# Reading a nanobody interface on a lipoyl-binding domain

Picture an arginine on a protein loop: a long, partly greasy stalk with a positively charged tip. That is our landmark on today's target, a lipoyl-binding domain-containing protein from the PVC group. Every structure and binding effect here is computed, and nothing has been measured.

Here is the target: MKLKMKMPDLSANEAEIEVVRWLIEPGQAVKRGQPLVEVQTDKAVVEVEALATGVLVEHCVAPGAVVTVGQAIAVLEIAELP

And here is our starting nanobody: QVQLVESGGGLVQAGGSLRLSCAASGSISTKNIMGWYRQAPGKQRELVAAITDSGSEAYADSVKGRFTISRDNAKNTVYLQMNSLKPGDTAVYYCNLFEKGGSDEYDYWGQGTQVTVSS

In silico complex, binder last:
Amino acid sequence: MKLKMKMPDLSANEAEIEVVRWLIEPGQAVKRGQPLVEVQTDKAVVEVEALATGVLVEHCVAPGAVVTVGQAIAVLEIAELP
Amino acid sequence: QVQLVESGGGLVQAGGSLRLSCAASGSISTKNIMGWYRQAPGKQRELVAAITDSGSEAYADSVKGRFTISRDNAKNTVYLQMNSLKPGDTAVYYCNLFEKGGSDEYDYWGQGTQVTVSS
């Protein structure tokens, strides 16, 4: 099944967030809690983590893109739990 | 040790709405992932939505646009607002909390709450 991850709210206001670099490429396995992408806020570089174990299918945004809260950033292919 | 208590399930007509709540208590790390899973009869348990302590959200394609996950970090409580419910959403809904303790990983599960959507 596919899981769509969204850009979190990393600030109190509608701050723009820049994608710095991806740590995992499409086709690679990921574990729940593993950093996927570094993003830049006005205060720091922050890692956004995988919310489930599976395979990264898609980068929805490219490095250098400026994104808003709630925008899709990644698609994971995940297995149902036993 | 963490305990999870779900509430808010019930019987609802197709097109209706329900709001699930899950309160976590016990020793909970500040970095965690809370989520909702569901299991229909004869099916495997599947992830519906998840949210981190920092507010990252993820949704299964089957519920995108209809369900909204949220959390109150002060109460360690996660919510699932379920709108435009369909008979296919009928399942037991389980709350989950995932956290790491050093190299160890911990999963905690609630007892589940029944959601039944009638046509």

Numbering is sequential along each chain, with no antibody scheme.

Our arginine is the target's R32, met by the binder's I33, N96, F98 and D107. Nearby, the binder's CDR2 loop lies over target L51 and, with framework residue D61, forms backbone hydrogen bonds to target K2, K4 and K6. Other framework residues cover target L81. We change only the binder, comparing each variant with the best design so far, the template.

## S54→T and D107→H

Within the binder, the S54→T and D107→H changes are predicted to decrease affinity sharply. S54 only grazes target P8 and D9, while D107, in CDR3, forms a salt bridge with R32. The variant has no reliable docked position. I suspect the lost negative charge, but this pair cannot tell us.

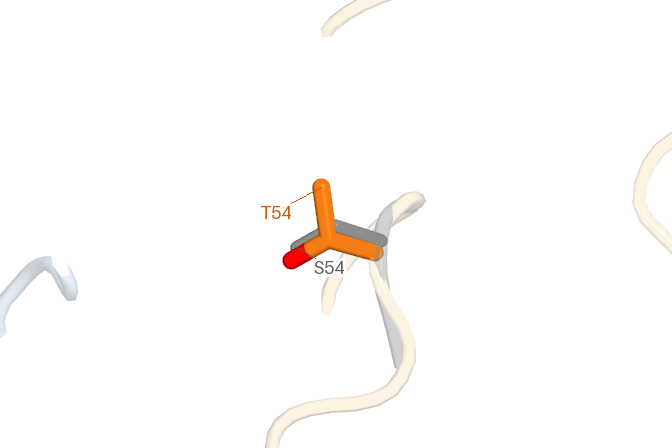
S54→T is laid onto the earlier design's pose, old side chain gray and new orange, with no target residue (blue in these close-ups) near enough to draw. In every panel, a dashed line is a polar contact in that particular model; the text goes by what most predictions agree on, which may be fewer bonds.

## E57→Y and Y59→A

We evaluate E57→Y with Y59→A, which hurts predicted binding. In CDR2, Y57 keeps the backbone bond to target K6 and adds packing there. But A59 gives up both tyrosine's packing on K6 and the backbone bond to target K4, merely brushing L3. Binder L47 and A50 also lose their packing on target I78 and L51, suggesting a broader loosening.

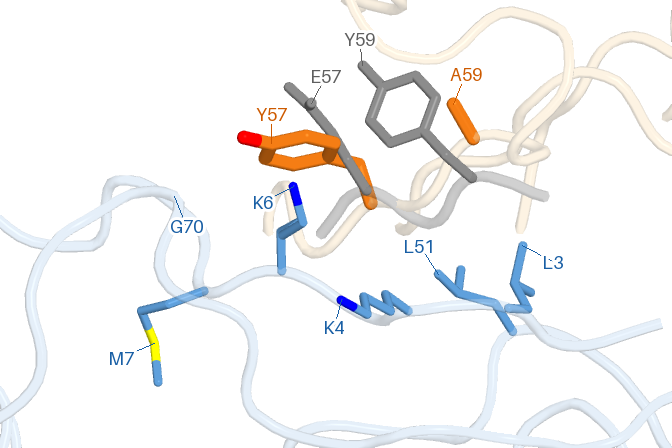
E57→Y and Y59→A appear with target L3, K4, K6 and L51.

## A58→I

As for A58→I, the binder ends up binding far worse in the model. This CDR2 alanine nestles against target L3, M5 and L51, and with isoleucine no convincing complex emerges. Greasy surroundings may invite a bigger side chain, but there is probably no room.

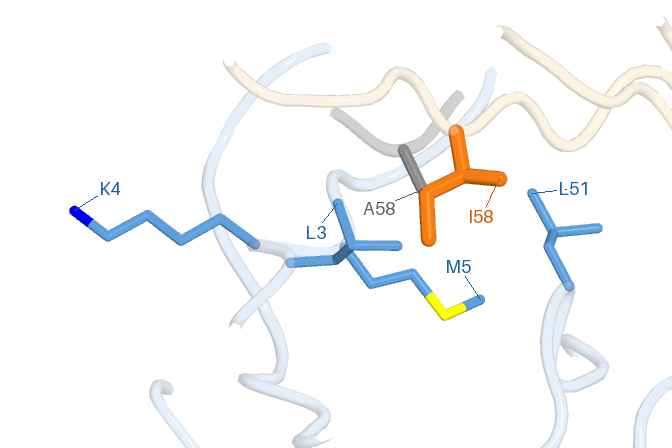
A58→I is shown beside target L3, M5 and L51.

## Y59→E and F98→E

Together, Y59→E and F98→E greatly decrease the computed affinity. Both remove aromatic rings, one lying on target K6, the other, in CDR3, on R32, and the binder's placement becomes uncertain. Opposite charge apparently cannot replace that packing, though we cannot divide the blame.

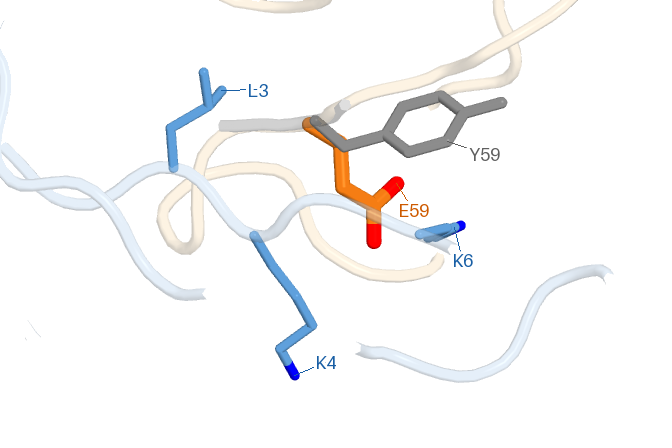
Y59→E is drawn with target L3, K4 and K6.

## D107→K

Next we evaluate D107→K, which badly hurts predicted binding. The salt bridge partner of target R32 becomes another positive charge, and no dependable binding arrangement remains. Lost attraction and added repulsion could both contribute.

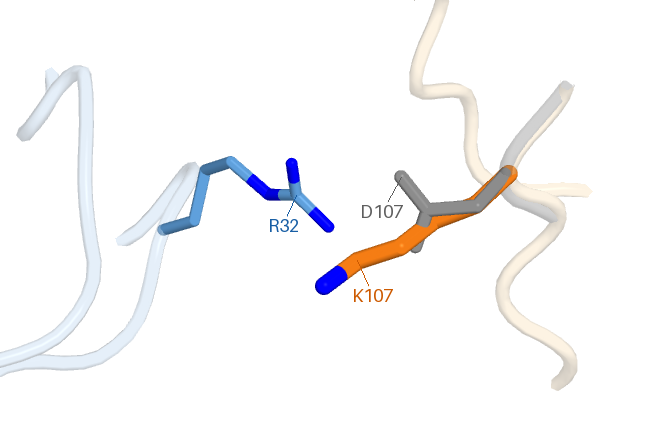
D107→K is placed on the earlier design's pose, beside target R32.

## Y59→N

With Y59→N, the binder is expected to bind about as well as before. Asparagine keeps the backbone bond to target K4. The ring's packing on K6 disappears, but binder E57 now lies against that lysine, perhaps compensating. We keep the template's tyrosine.

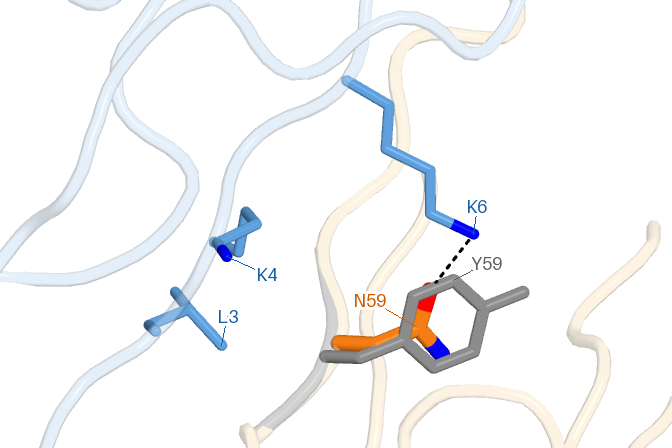
Y59→N appears alongside target L3, K4 and K6.

## F98→D

The F98→D change causes a large drop in predicted affinity. Phenylalanine rests on target R32, and with aspartate the model cannot place the binder with confidence. Arginine's flat tip and long stalk suit an aromatic neighbor, so this position may need surface more than charge.

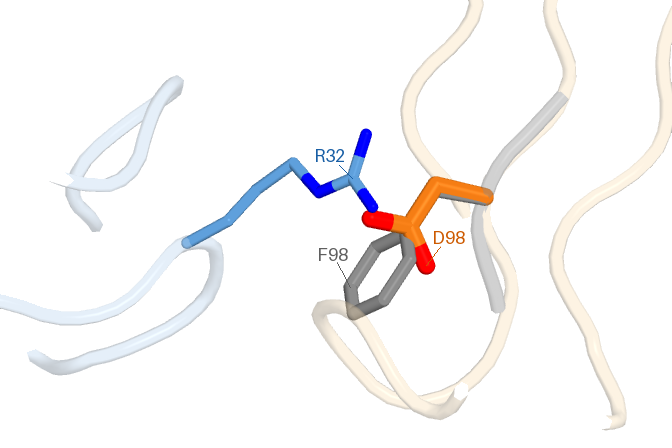
F98→D is overlaid on the earlier design's pose with target R32.

## S56→N

We evaluate S56→N, which neither helps nor hurts modelled binding. Serine, in CDR2, packs on target P8. Asparagine keeps that, reaches L51 and hydrogen-bonds to the backbone of target E49. Burying a polar amide may cost what those contacts earn, and the template stays.

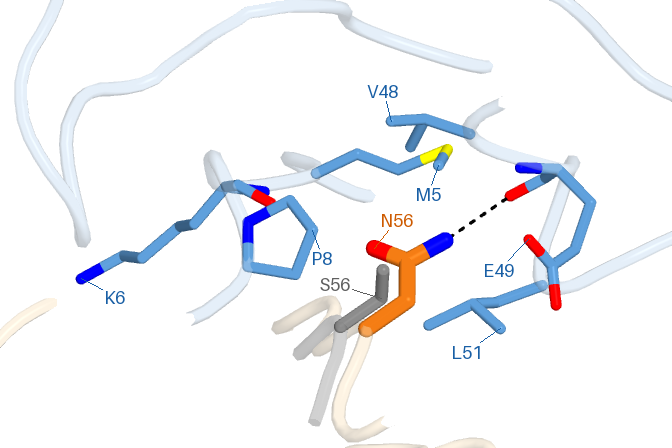
S56→N is shown with target P8, E49 and L51.

## D107→M

As for D107→M, predicted binding ends up much worse, with no trustworthy complex. Methionine cannot form aspartate's salt bridge to target R32, but neither does it repel. Losing the acid therefore seems enough to explain the results at this position.

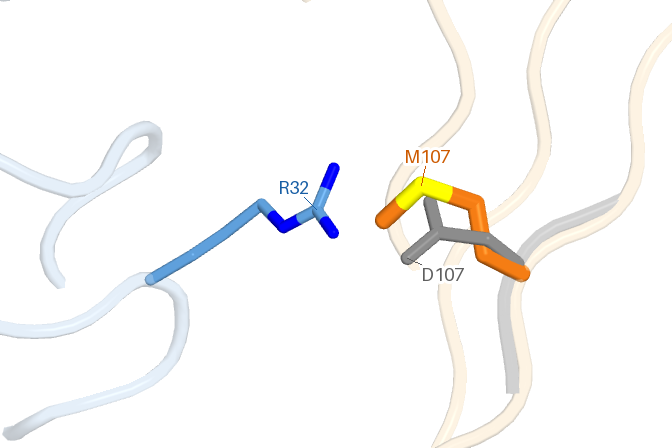
D107→M is set on the earlier design's pose next to target R32.

## G55→M

Within the binder, the G55→M change increases computed affinity. The CDR2 glycine just skims target P8, and methionine skims P8 and D9. Farther away, framework Q44 gains packing on target L81. These light contacts do not really explain the gain. M55 joins the template.

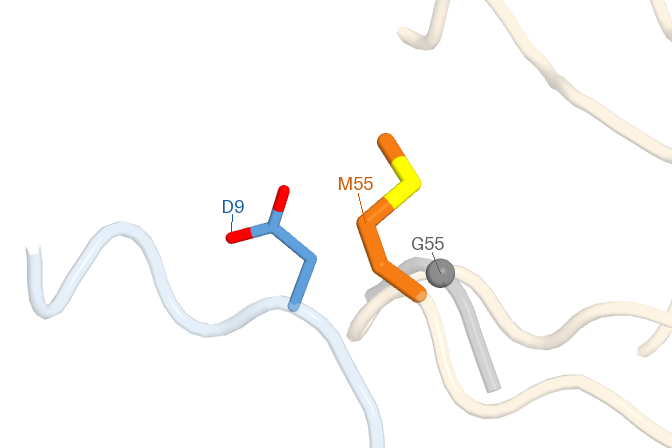
G55→M is drawn near target D9.

## I33→V and A50→V

We evaluate I33→V with A50→V, which severely hurts predicted binding. The first shortens the CDR1 side chain lying on target R32, and the second enlarges the CDR2 side chain lying on L51. No clear docking survives, and either change could be responsible.

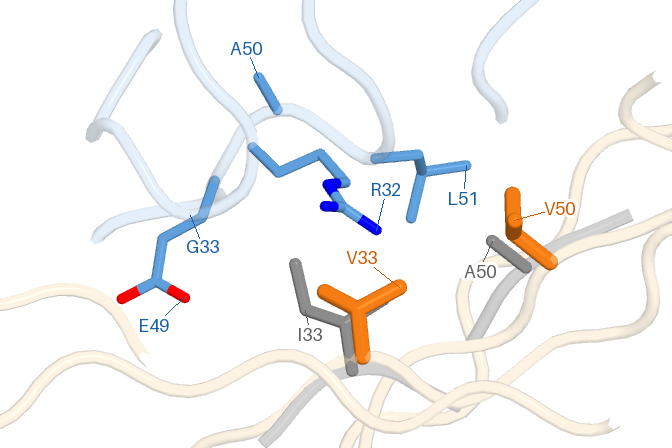
I33→V and A50→V appear with target R32, G33 and L51.

## A50→V

With A50→V alone, the binder ends up far worse in the model, again without a credible position on the target. So this change suffices, and I33→V remains unjudged. Alanine's methyl group already meets target L51, and valine's branches probably crowd it.

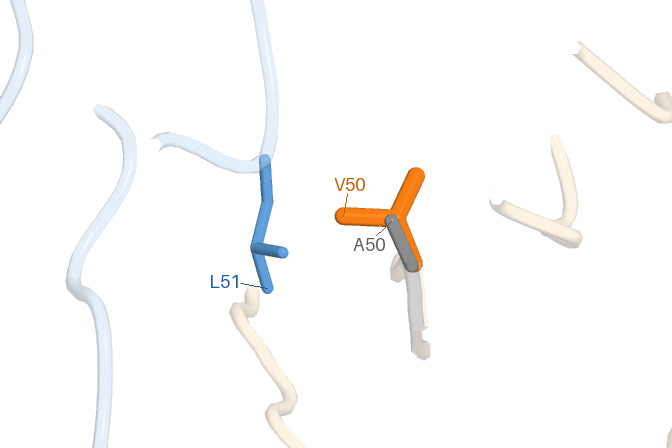
A50→V is shown against target L51.

## S56→T

The S56→T change is predicted to increase affinity. Threonine keeps serine's hydroxyl and its packing on target P8, adds a methyl group and reaches L51, although binder Q44 leaves target L81. Asparagine also reached L51 without benefit, so threonine's compact, less polar shape may be what matters. We carry T56 forward.

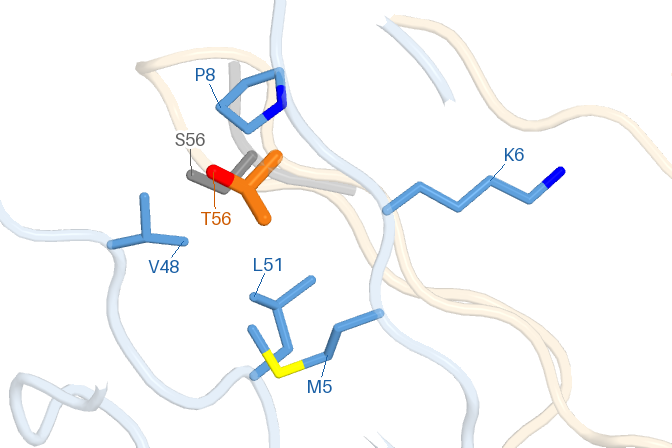
S56→T appears with target P8, V48 and L51.

## D104→N

We evaluate D104→N, which makes no real difference to computed binding. Neither residue makes lasting contact with the target from this CDR3 position. Unlike D107, this acid has no partner to lose. The template is unchanged.

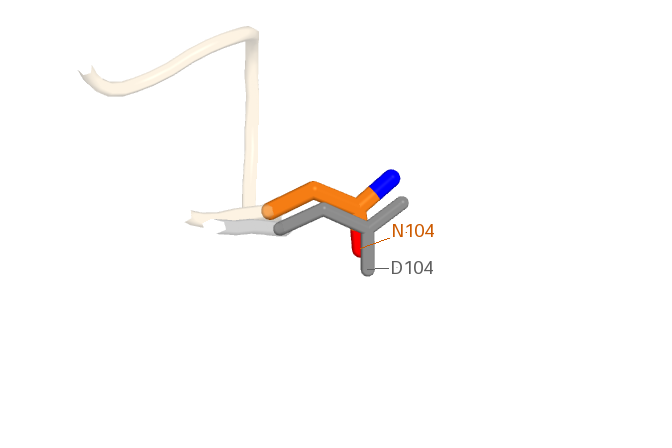
D104→N is shown with no target residue close enough to draw.

## F98→K

As for F98→K, the binder is expected to bind far worse. A positive chain replaces the ring on target R32, leaving the docking unresolved. Both charges have now fared poorly here, which points to the missing ring as the common cause.

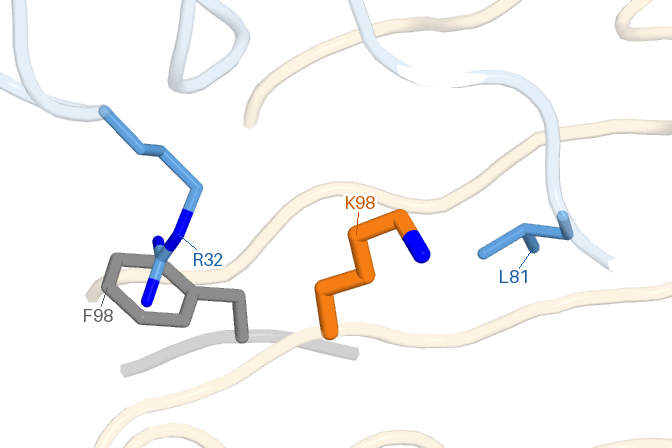
F98→K is drawn with target R32 and L81.

## I33→L and T56→V

Together, I33→L and T56→V steeply decrease predicted affinity. Yet L33 still packs on target R32 and L51, V56 adds target V48 to P8 and L51, and binder Q44 gains target P82. The contacts do not explain the loss. Altered branching at 33 or the missing hydroxyl at 56 might.

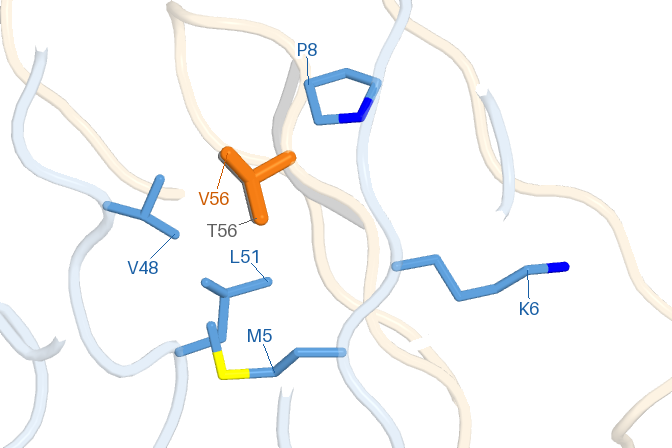
T56→V is shown with target P8, V48 and L51.

## E57→D and Y59→Q

We evaluate E57→D with Y59→Q, which hurts modelled binding greatly. Their backbone bonds to target K6 and K4 persist, and D57 even adds a salt bridge to K6. However, Q59 lacks tyrosine's packing on K6, and binder T56 comes off target L51. An exposed salt bridge may be poor payment for that packing, though neither change is isolated.

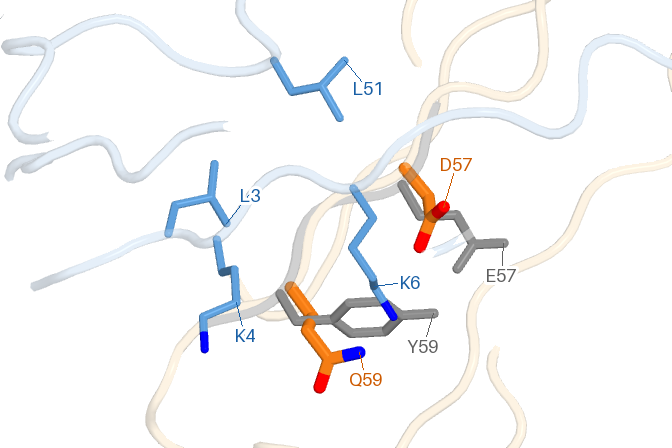
E57→D and Y59→Q appear with target K4, K6 and L51.

## T52→S and F98→W

With T52→S and F98→W, the binder ends up binding better in the prediction. In CDR2, serine retains only a trace of threonine's contact with target L51. Tryptophan covers R32 and extends to target G33. Binder K31, in CDR1, now packs on G33 and hydrogen-bonds to its backbone, while Q44 reaches target P82. The larger ring is a plausible cause, but the changes come together, and both enter the template.

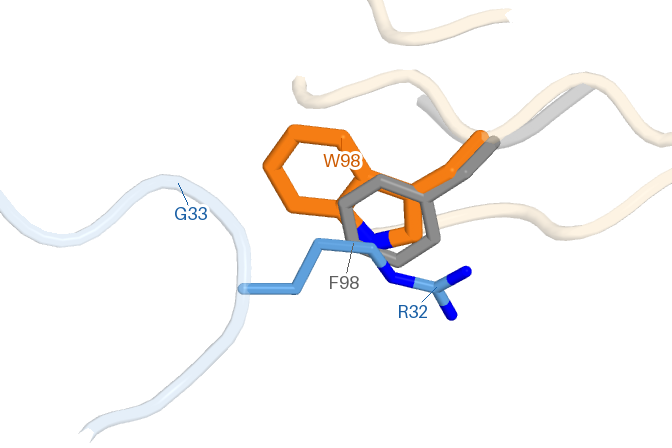
F98→W is shown beside target R32 and G33.

## Y59→T

Within the binder, the Y59→T change decreases predicted affinity. The backbone bond to target K4 holds, and binder E57 takes over tyrosine's packing on K6, just as with asparagine. This time, though, binder K31 loses its hold on target G33. That distant loss may explain the difference, but the templates differ too. Tyrosine stays.

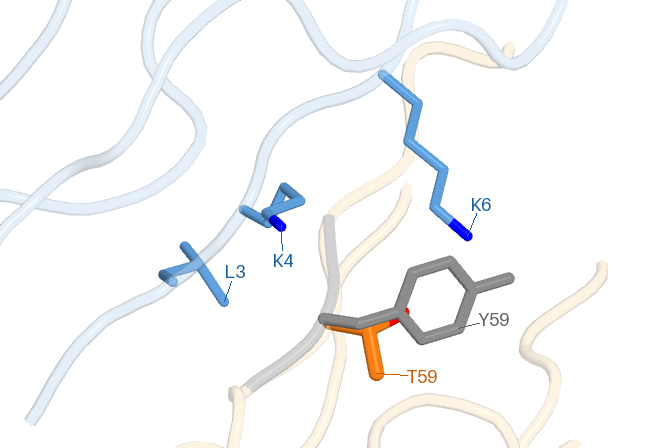
Y59→T appears with target L3, K4 and K6.

## What this target wants

Our best design carries T52→S, G55→M, S56→T and F98→W. It is predicted to bind far better than the start, with a confidently modelled interface.

Here is its sequence: QVQLVESGGGLVQAGGSLRLSCAASGSISTKNIMGWYRQAPGKQRELVAAISDSMTEAYADSVKGRFTISRDNAKNTVYLQMNSLKPGDTAVYYCNLWEKGGSDEYDYWGQGTQVTVSS

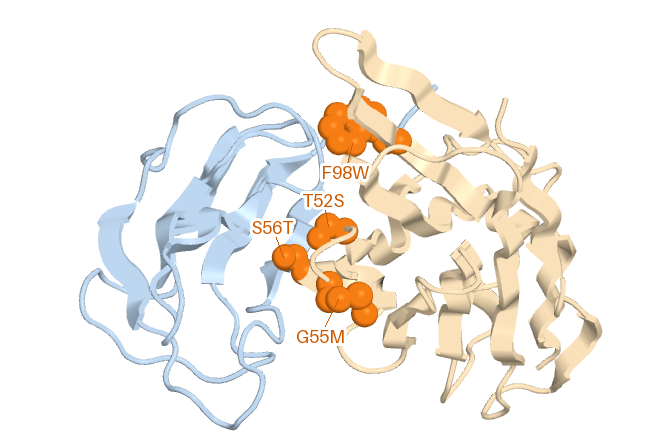
The whole final complex shows the target in pale blue, the binder in pale orange and the side chains that differ from the start as orange spheres.

Around target R32, the predictions favor an acid at binder 107 and an aromatic ring at 98, supported by I33's packing and N96's hydrogen bond. Next door, binder K31 holds target G33 and forms a salt bridge with target E49.

Around target L51, they favor small side chains: alanine at binder 50 and 58, and threonine at 56. Methionine is preferred to glycine at 55, for unclear reasons. Binder 57, 59 and 61 pair by their backbones with target K6, K4 and K2. Tyrosine is the safest choice at 59, although asparagine is tolerated in the starting design.

The framework completes the site, with L47 on target L3 and I78, and Y37, R45 and W109 on target L81, all untested here.

The predictions argue against removing the acid at 107, putting a charge at 98, or adding branched bulk at 50 or 58. And they caution against trusting an extra contact in itself, since several variants gain one and fare no better.